# Side-chain choices in a minibinder against threonylcarbamoyl-AMP synthase

The target, threonylcarbamoyl-AMP synthase from Gammaproteobacteria: MAGPSPRLRRIRDQVLAGGLGAYPTEGVYGLGCDPLNEDALARLIALKGRGTEKGLIVIAAHPGQLEGLVEWPNDPAARSAILASWPGPVTWVMPAAPTLPALLTGGRDTIAVRVTAHRPVIELCTAAGMALVSTSANASGRPACRRPWQVQRHFGRRLDWQLPGPLGGQRGPSEIREAGTGRILRPAAGP

The starting minibinder, 63 residues long: MSDEEFEKEFEEFIKEYEKARKRREKYGKYKKLTPKKLALMIEIIYEDMKIQYKKGLLHLLKR

Predicted structure:
Amino acid sequence: MAGPSPRLRRIRDQVLAGGLGAYPTEGVYGLGCDPLNEDALARLIALKGRGTEKGLIVIAAHPGQLEGLVEWPNDPAARSAILASWPGPVTWVMPAAPTLPALLTGGRDTIAVRVTAHRPVIELCTAAGMALVSTSANASGRPACRRPWQVQRHFGRRLDWQLPGPLGGQRGPSEIREAGTGRILRPAAGP
Amino acid sequence: MSDEEFEKEFEEFIKEYEKARKRREKYGKYKKLTPKKLALMIEIIYEDMKIQYKKGLLHLLKR
Repeated sequence: MAGPSPRLRRIRDQVLAGGLGAYPTEGVYGLGCDPLNEDALARLIALKGRGTEKGLIVIAAHPGQLEGLVEWPNDPAARSAILASWPGPVTWVMPAAPTLPALLTGGRDTIAVRVTAHRPVIELCTAAGMALVSTSANASGRPACRRPWQVQRHFGRRLDWQLPGPLGGQRGPSEIREAGTGRILRPAAGP
Repeated sequence: MSDEEFEKEFEEFIKEYEKARKRREKYGKYKKLTPKKLALMIEIIYEDMKIQYKKGLLHLLKR
């Protein structure tokens, strides 16, 4: 099995050390870091000027990367419903594992997670060996970056790593569902 | 892909999953799973890989 590229190996090492970075998501560039590194989370929130009560979304390459972040339903049918939605544009609000950083959860006992189908993010998370925080690459109230040069202009010296690449062409927000019940908390944008 | 090839892919995937987990544990961020929770995670990974195999999406996990 081939290992990650030299660039992705360097990014892995930065992520493991608590570095902040930018990467292309389905719709816009996102900012990310290790979801369990409290110093990284604090730096990320300060960078965006974001209130701590909102919490952060976590994006993963596969469900195993959600280990230590979520509590899975015991009911096999409920688990299968979640797994069948992924990889894909469905975010699930799941019970949070005990002792997660409050900056990650926004002080709630739940966490929003997604297993993406977007190849650059799959490769990034696979190389990093973990799920990553995903939040739009913008200062509060401003449009998110869509190009690498915008990321560099607005965040450059404050980021430890950047992954350039194509966006995924997503037009609207993902569906958000509640684990266990399957209830839709936010429907997908229509066609 | 045959069932035998799928099982080999699963075993290789678990090796990489464990390697990544050990790396994260070295940095002190993840707690060790109980045997029950570890068994559940392995079951979830297996179920996910079967679903992706049936959908023709297993290639997304092989980078």

Binder helix 1 and the following loop lay across target R12, L16, L36, G129 and M130. Helices 1 and 2 both met the target stretch from H62 to E67. Helix 2 continued over target W72, L83 and P87, while helix 3 and the tail reached toward target R119.

Every structure and binding effect here was computed, not measured. Each round mutated the best design so far, called the reference, and was compared with it.

## Helix 1 and the C-terminal end

Round 1 made R23->E in the binder, where the arginine had rested against target R12 and L16. Predicted binding was essentially unchanged, and the starting design remained the reference. The glutamate held no steady contact, so relief from charge repulsion may have been offset by lost packing.

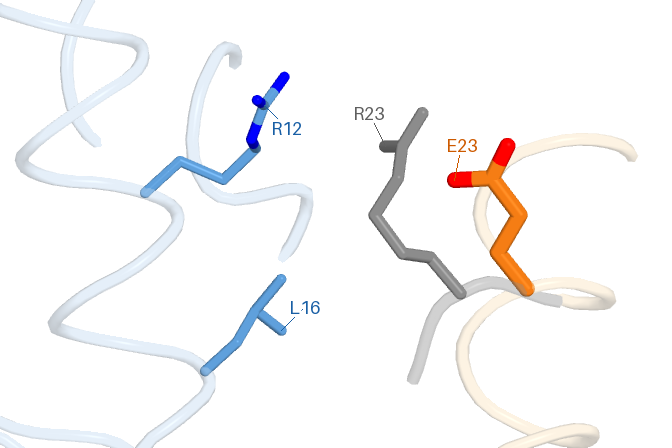
R23->E near target R12 and L16, with the old side chain in gray, the new one in orange and target residues in blue. The close-ups each come from a single predicted structure, whose polar contacts are dashed; the text goes by what most predictions agree on, which may be fewer bonds.

Round 2 tried L57->F, replacing a helix 3 leucine that touched target P87. The mutation was predicted to be tolerated, but was not kept. The ring found no lasting partner, and binder L60 left target R119 and I122, suggesting that these contacts contributed little.

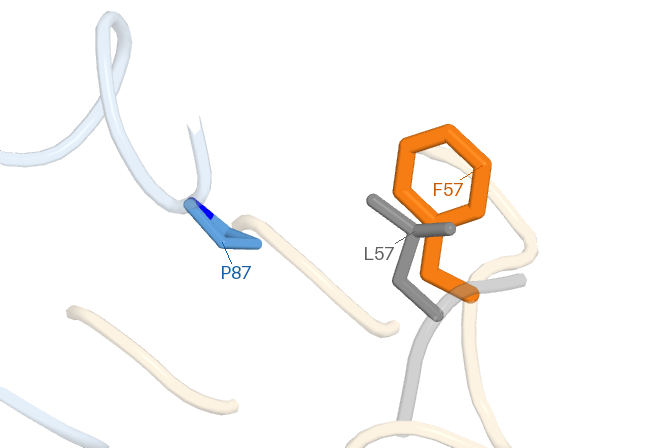
L57->F beside target P87.

In round 3, R63->Q replaced the terminal arginine, which formed a salt bridge with target E123 but sat near the like charge of target R119. The variant came out level in the prediction and was set aside. Glutamine hydrogen-bonded to target R119, plausibly an even trade.

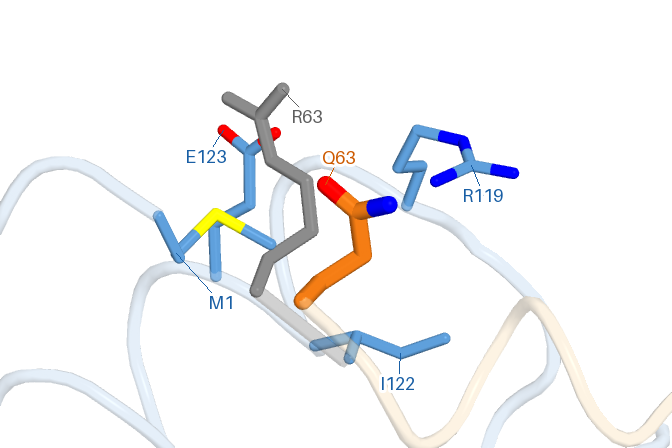
R63->Q with target M1, R119, I122 and E123.

## Helix 2 and its neighboring helix

Round 4 combined E16->D and E47->D. Binder E16 had no steady target contact, whereas E47 hydrogen-bonded to target S80 and touched L83. The pair came out far behind in the prediction and was dropped. The model could not place the binder reliably. A shorter side chain at 47 may have fallen short of target S80, and aspartate also favors helices less than glutamate, but neither mutation was tested alone.

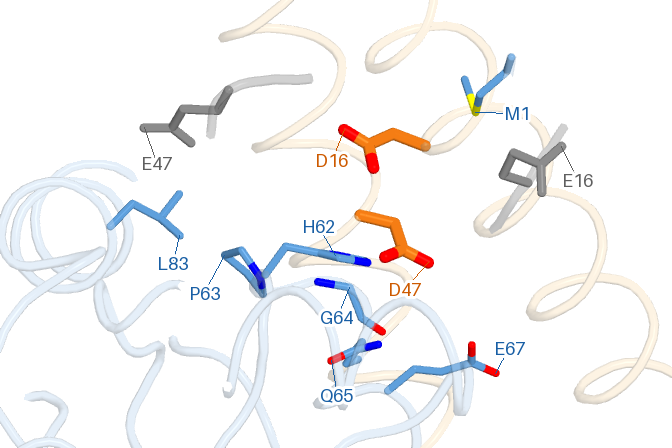
E47->D and E16->D, overlaid on the earlier design's pose, with target residues including H62, E67 and L83.

Round 5 paired M41->Y with Q52->L. The methionine had lain against target G64 and E67; the glutamine had bonded to the backbone of target W86 and touched P87. Predicted binding was greatly reduced, and the reference stood. No dependable binding geometry emerged. Crowding by tyrosine, leucine's inability to make that hydrogen bond, or both could have been responsible.

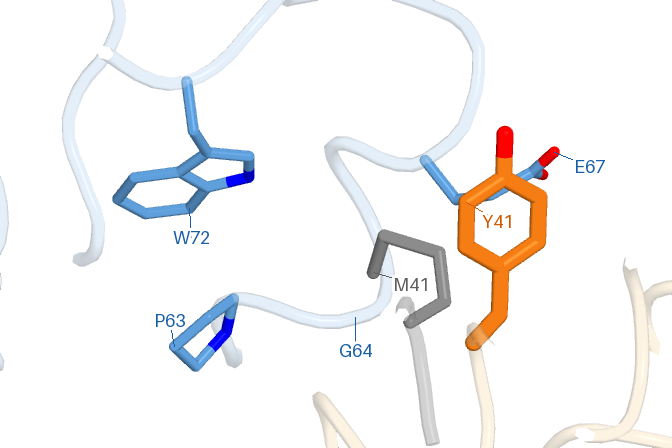
M41->Y with target P63, G64, E67 and W72.

Round 6 introduced R21->L and I44->H, at positions that had touched target E67 and target W72, R79 and L83, respectively. The variant underperformed severely in silico and was discarded. Its placement on the target was uncertain. A polar histidine in a largely hydrophobic patch was a plausible cause, although the mutations were not separated.

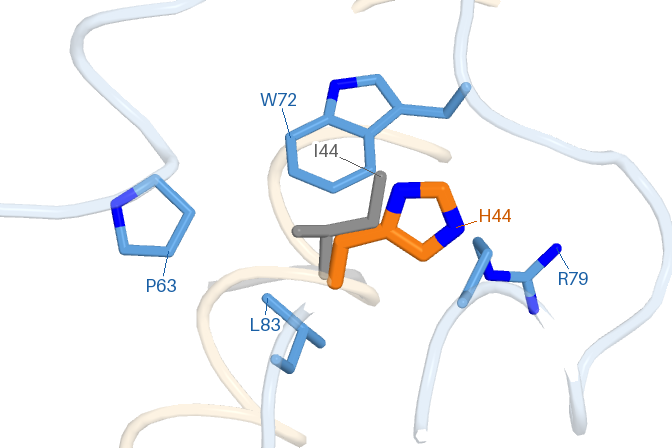
I44->H, overlaid on the earlier design's pose, with target P63, W72, R79 and L83.

Round 7 tested D48->V, where aspartate had contacted target P63. By the model, this variant was less likely to bind, so it was not retained. Valine touched target P63 and L83, but helix 1 lost hydrogen bonds to target E67 and G129. The branched side chain, which suits helices only moderately, may have shifted the binder's seating.

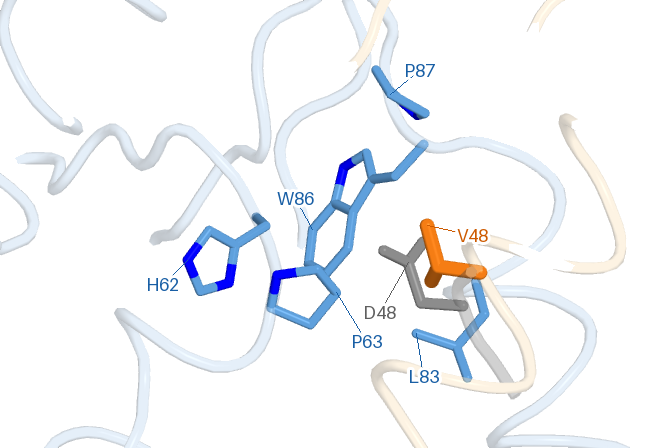
D48->V with target H62, P63, L83, W86 and P87.

## Near the target's N-terminus

Round 8 made E9->F at a helix 1 position without a steady target partner. It came out ahead in the prediction and became the reference. Phenylalanine only grazed target M1, while the hydrogen bond from binder Y17 moved from target E67 to the G64 backbone. These contacts did not clearly explain the gain.

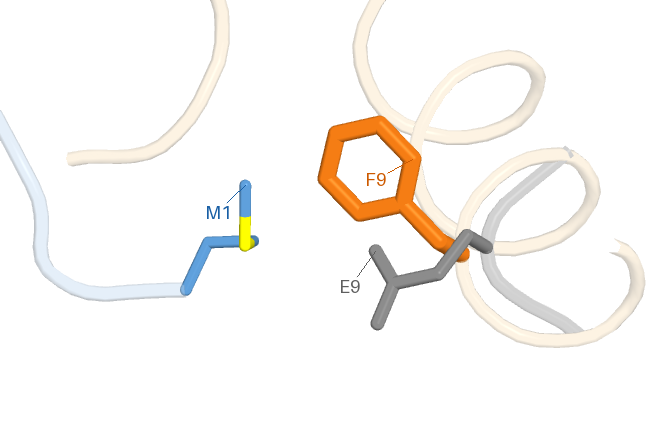
E9->F near target M1.

Round 9 tried R63->W; the arginine now only brushed target M1, A2 and T126. Predicted binding was about the same, and arginine stayed. Tryptophan settled against target M1 and T126, but packing at a presumably mobile chain end seemed to be worth little.

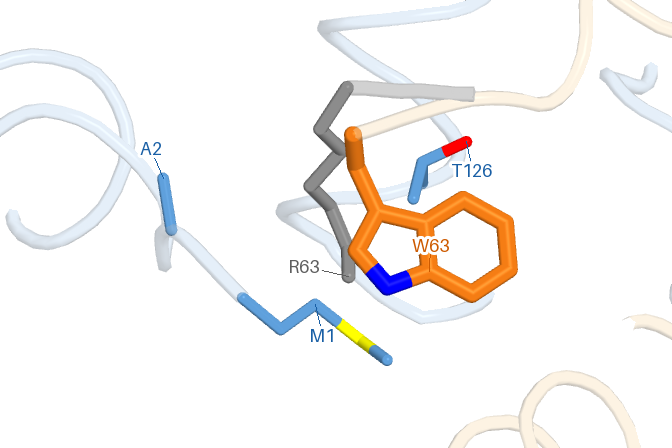
R63->W with target M1, A2 and T126.

## Helix 1 and the connecting loop

Round 10 combined R23->E with L33->I. The arginine had touched target R12 and L16, and the leucine target E67. The pair was predicted to be tolerated, without displacing the reference. Position 23 again lost its contacts, while isoleucine preserved the one with target E67, as might be expected of a conservative swap.

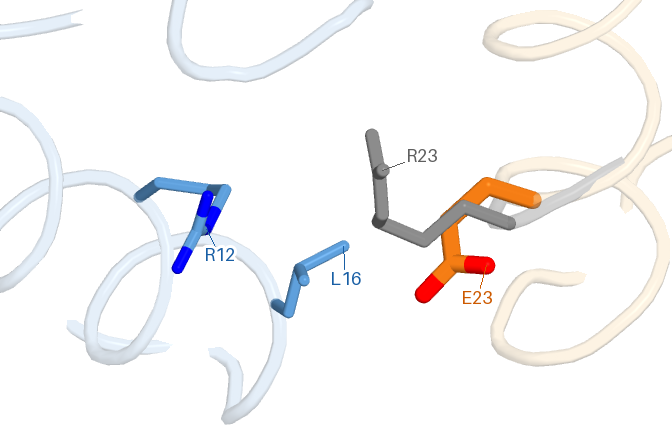
R23->E beside target R12 and L16.

In round 11, Y30->R replaced a loop tyrosine resting on target L36. The variant performed much like the reference in silico and was not adopted. Arginine kept that contact and added a salt bridge to target D34, whose value may have been limited by competition with water.

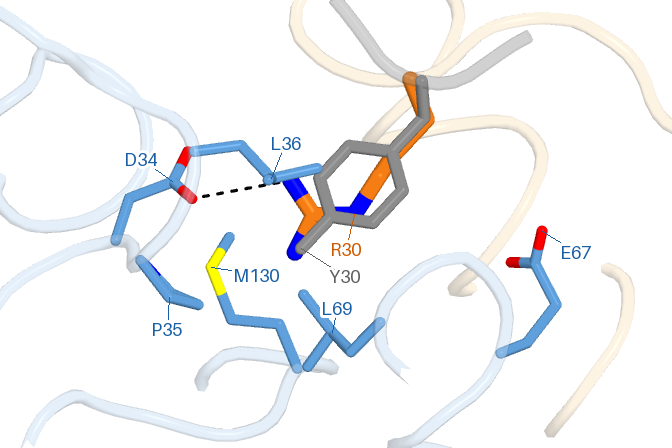
Y30->R with target residues including D34, L36 and M130.

Round 12 made A20->Y, where alanine had sat against target G129. The mutation was predicted to be damaging and was dropped. Tyrosine touched target Q65 and hydrogen-bonded to the G129 backbone, but binder Y17 lost its packing with target H62 and its bond to G64. The added bulk probably disturbed a close fit.

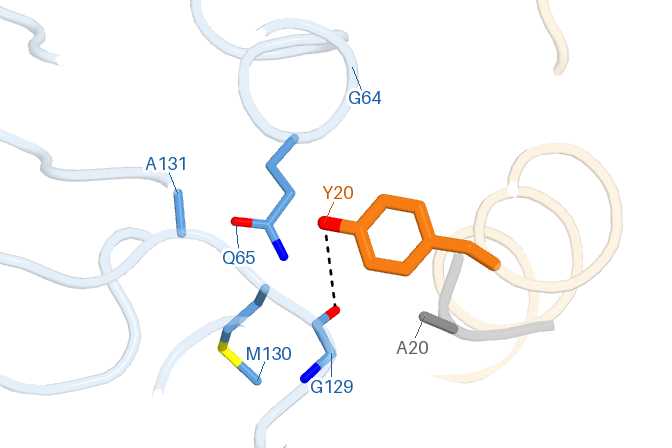
A20->Y with target G64, Q65, G129, M130 and A131.

Round 13 joined A20->L, at that same alanine, with L61->Q, whose leucine had lightly touched target M1, A61 and H62. Predicted binding was reduced, leaving the reference in place. Binder L20 still met target G129, but Q61 had no steady partner, Y17 lost its bond to target G64, and binder R23 lost its packing. Bulk at 20 again seemed a likely cause, though position 61 could have contributed.

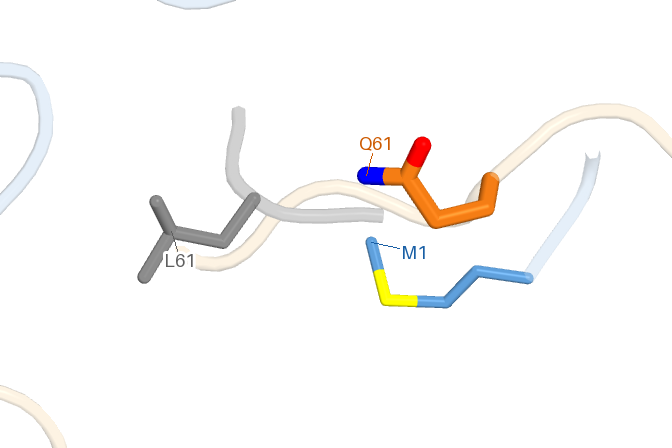
L61->Q near target M1, with the old binder overlaid on the new pose.

Round 14 paired Y30->H with M41->R, replacing residues that had touched target L36 and target G64 and E67, respectively. This variant came out behind in the prediction and was not kept. Histidine hydrogen-bonded to target D34 and arginine to the target V70 backbone. However, helix 2 lost contacts with target G64, S80 and L83, which may have outweighed the new bonds.

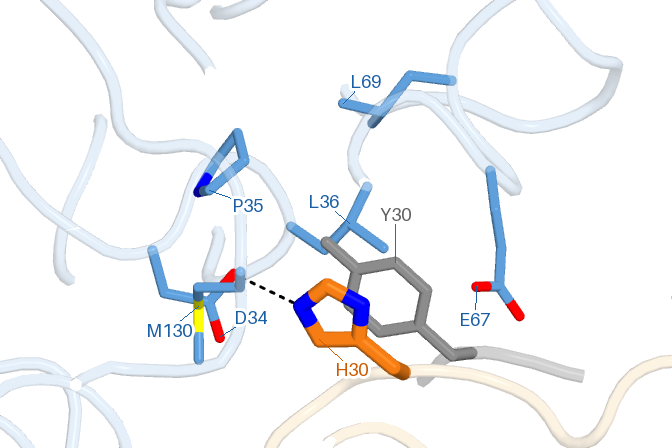
Y30->H with target residues including D34, L36 and M130.

## Around target P63, E67 and L83

Round 15 combined L40->E and D48->F. The leucine had skimmed target R79, and the aspartate lay against target P63 and L83. The pair outperformed the reference in silico, and both mutations were carried forward. Binder E40 made no steady contact, whereas F48 reached target H62, P63, L83, W86, P87 and V115. The ring probably filled a largely hydrophobic pocket that valine had been too small to span, although its effect was not isolated.

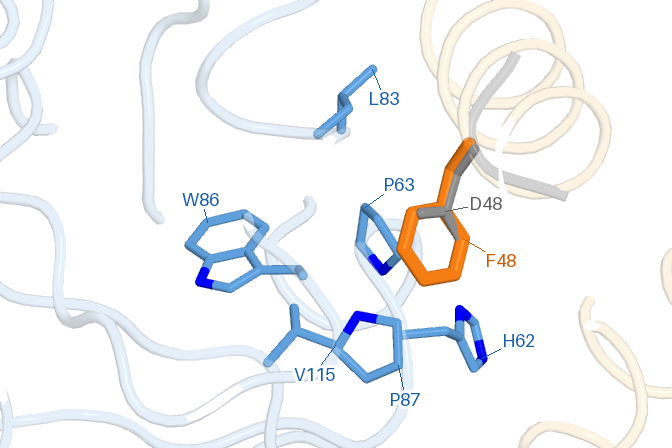
D48->F with target H62, P63, L83, W86, P87 and V115.

Round 16 made R21->I and L33->I. Both old residues had touched target E67, the arginine only faintly. Predicted binding was improved, and the variant became the reference. Binder I21 had no steady target contact, I33 stayed against target E67, and binder Y17 and R24 gained bonds to the backbones of target G64 and E67, with R24 releasing G129. Helix 1 may have seated better. Round 10 hinted that L33->I was neutral, but neither mutation was tested alone.

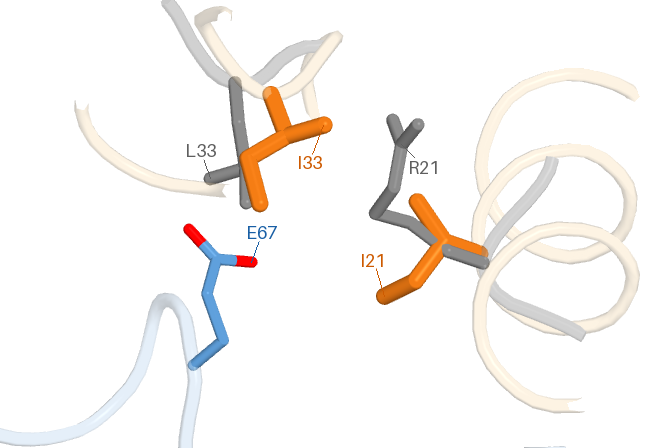
L33->I and R21->I with target E67.

Round 17 tried E47->Y with H59->Q. The glutamate had formed a salt bridge with target R79, bonded to S80 and touched L83; the histidine's backbone had bonded to target R119. Predicted binding was essentially unchanged, and the reference was retained. Tyrosine maintained contact with target S80 and L83, suggesting that reach mattered more than charge, and the backbone bond at 59 survived.

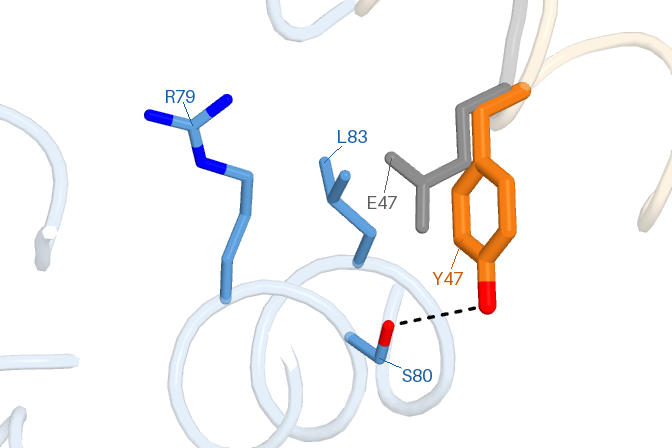
E47->Y with target R79, S80 and L83.

## The whole interface

The best design came from round 16. It carried E9->F, R21->I, L33->I, L40->E and D48->F, and came out far ahead of the start in the prediction, with a confidently modelled interface.

Its sequence: MSDEEFEKFFEEFIKEYEKAIKRREKYGKYKKITPKKLAEMIEIIYEFMKIQYKKGLLHLLKR

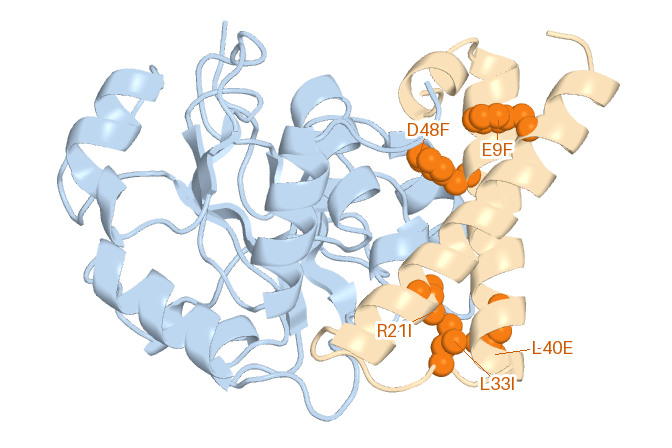
The final complex, with the target in pale blue, the binder in pale orange and side chains that differ from the start as orange spheres.

The predictions favored a hydrophobic face on binder helix 2: methionine at 41 over target G64, isoleucine at 44 against target W72 and L83, and an aromatic ring at 48 beside target P63 and W86. Polar binder residues surrounded it, with Y17 bonding to target G64, R24 to target E67, a long side chain at 47 to target S80, and Q52 to target W86. Phenylalanine at binder position 9 and the isoleucine pair at 21 and 33 were also favored, for less evident reasons. Binder positions 23, 57 and 63 tolerated the substitutions tried.

The predictions argued against bulk at binder position 20 and valine at 48. Less certainly, because each came paired with another mutation, they disfavored tyrosine or arginine at 41, histidine at 44, aspartate at 47 and leucine at 52. Extra polar contacts at the rim brought no predicted benefit on their own.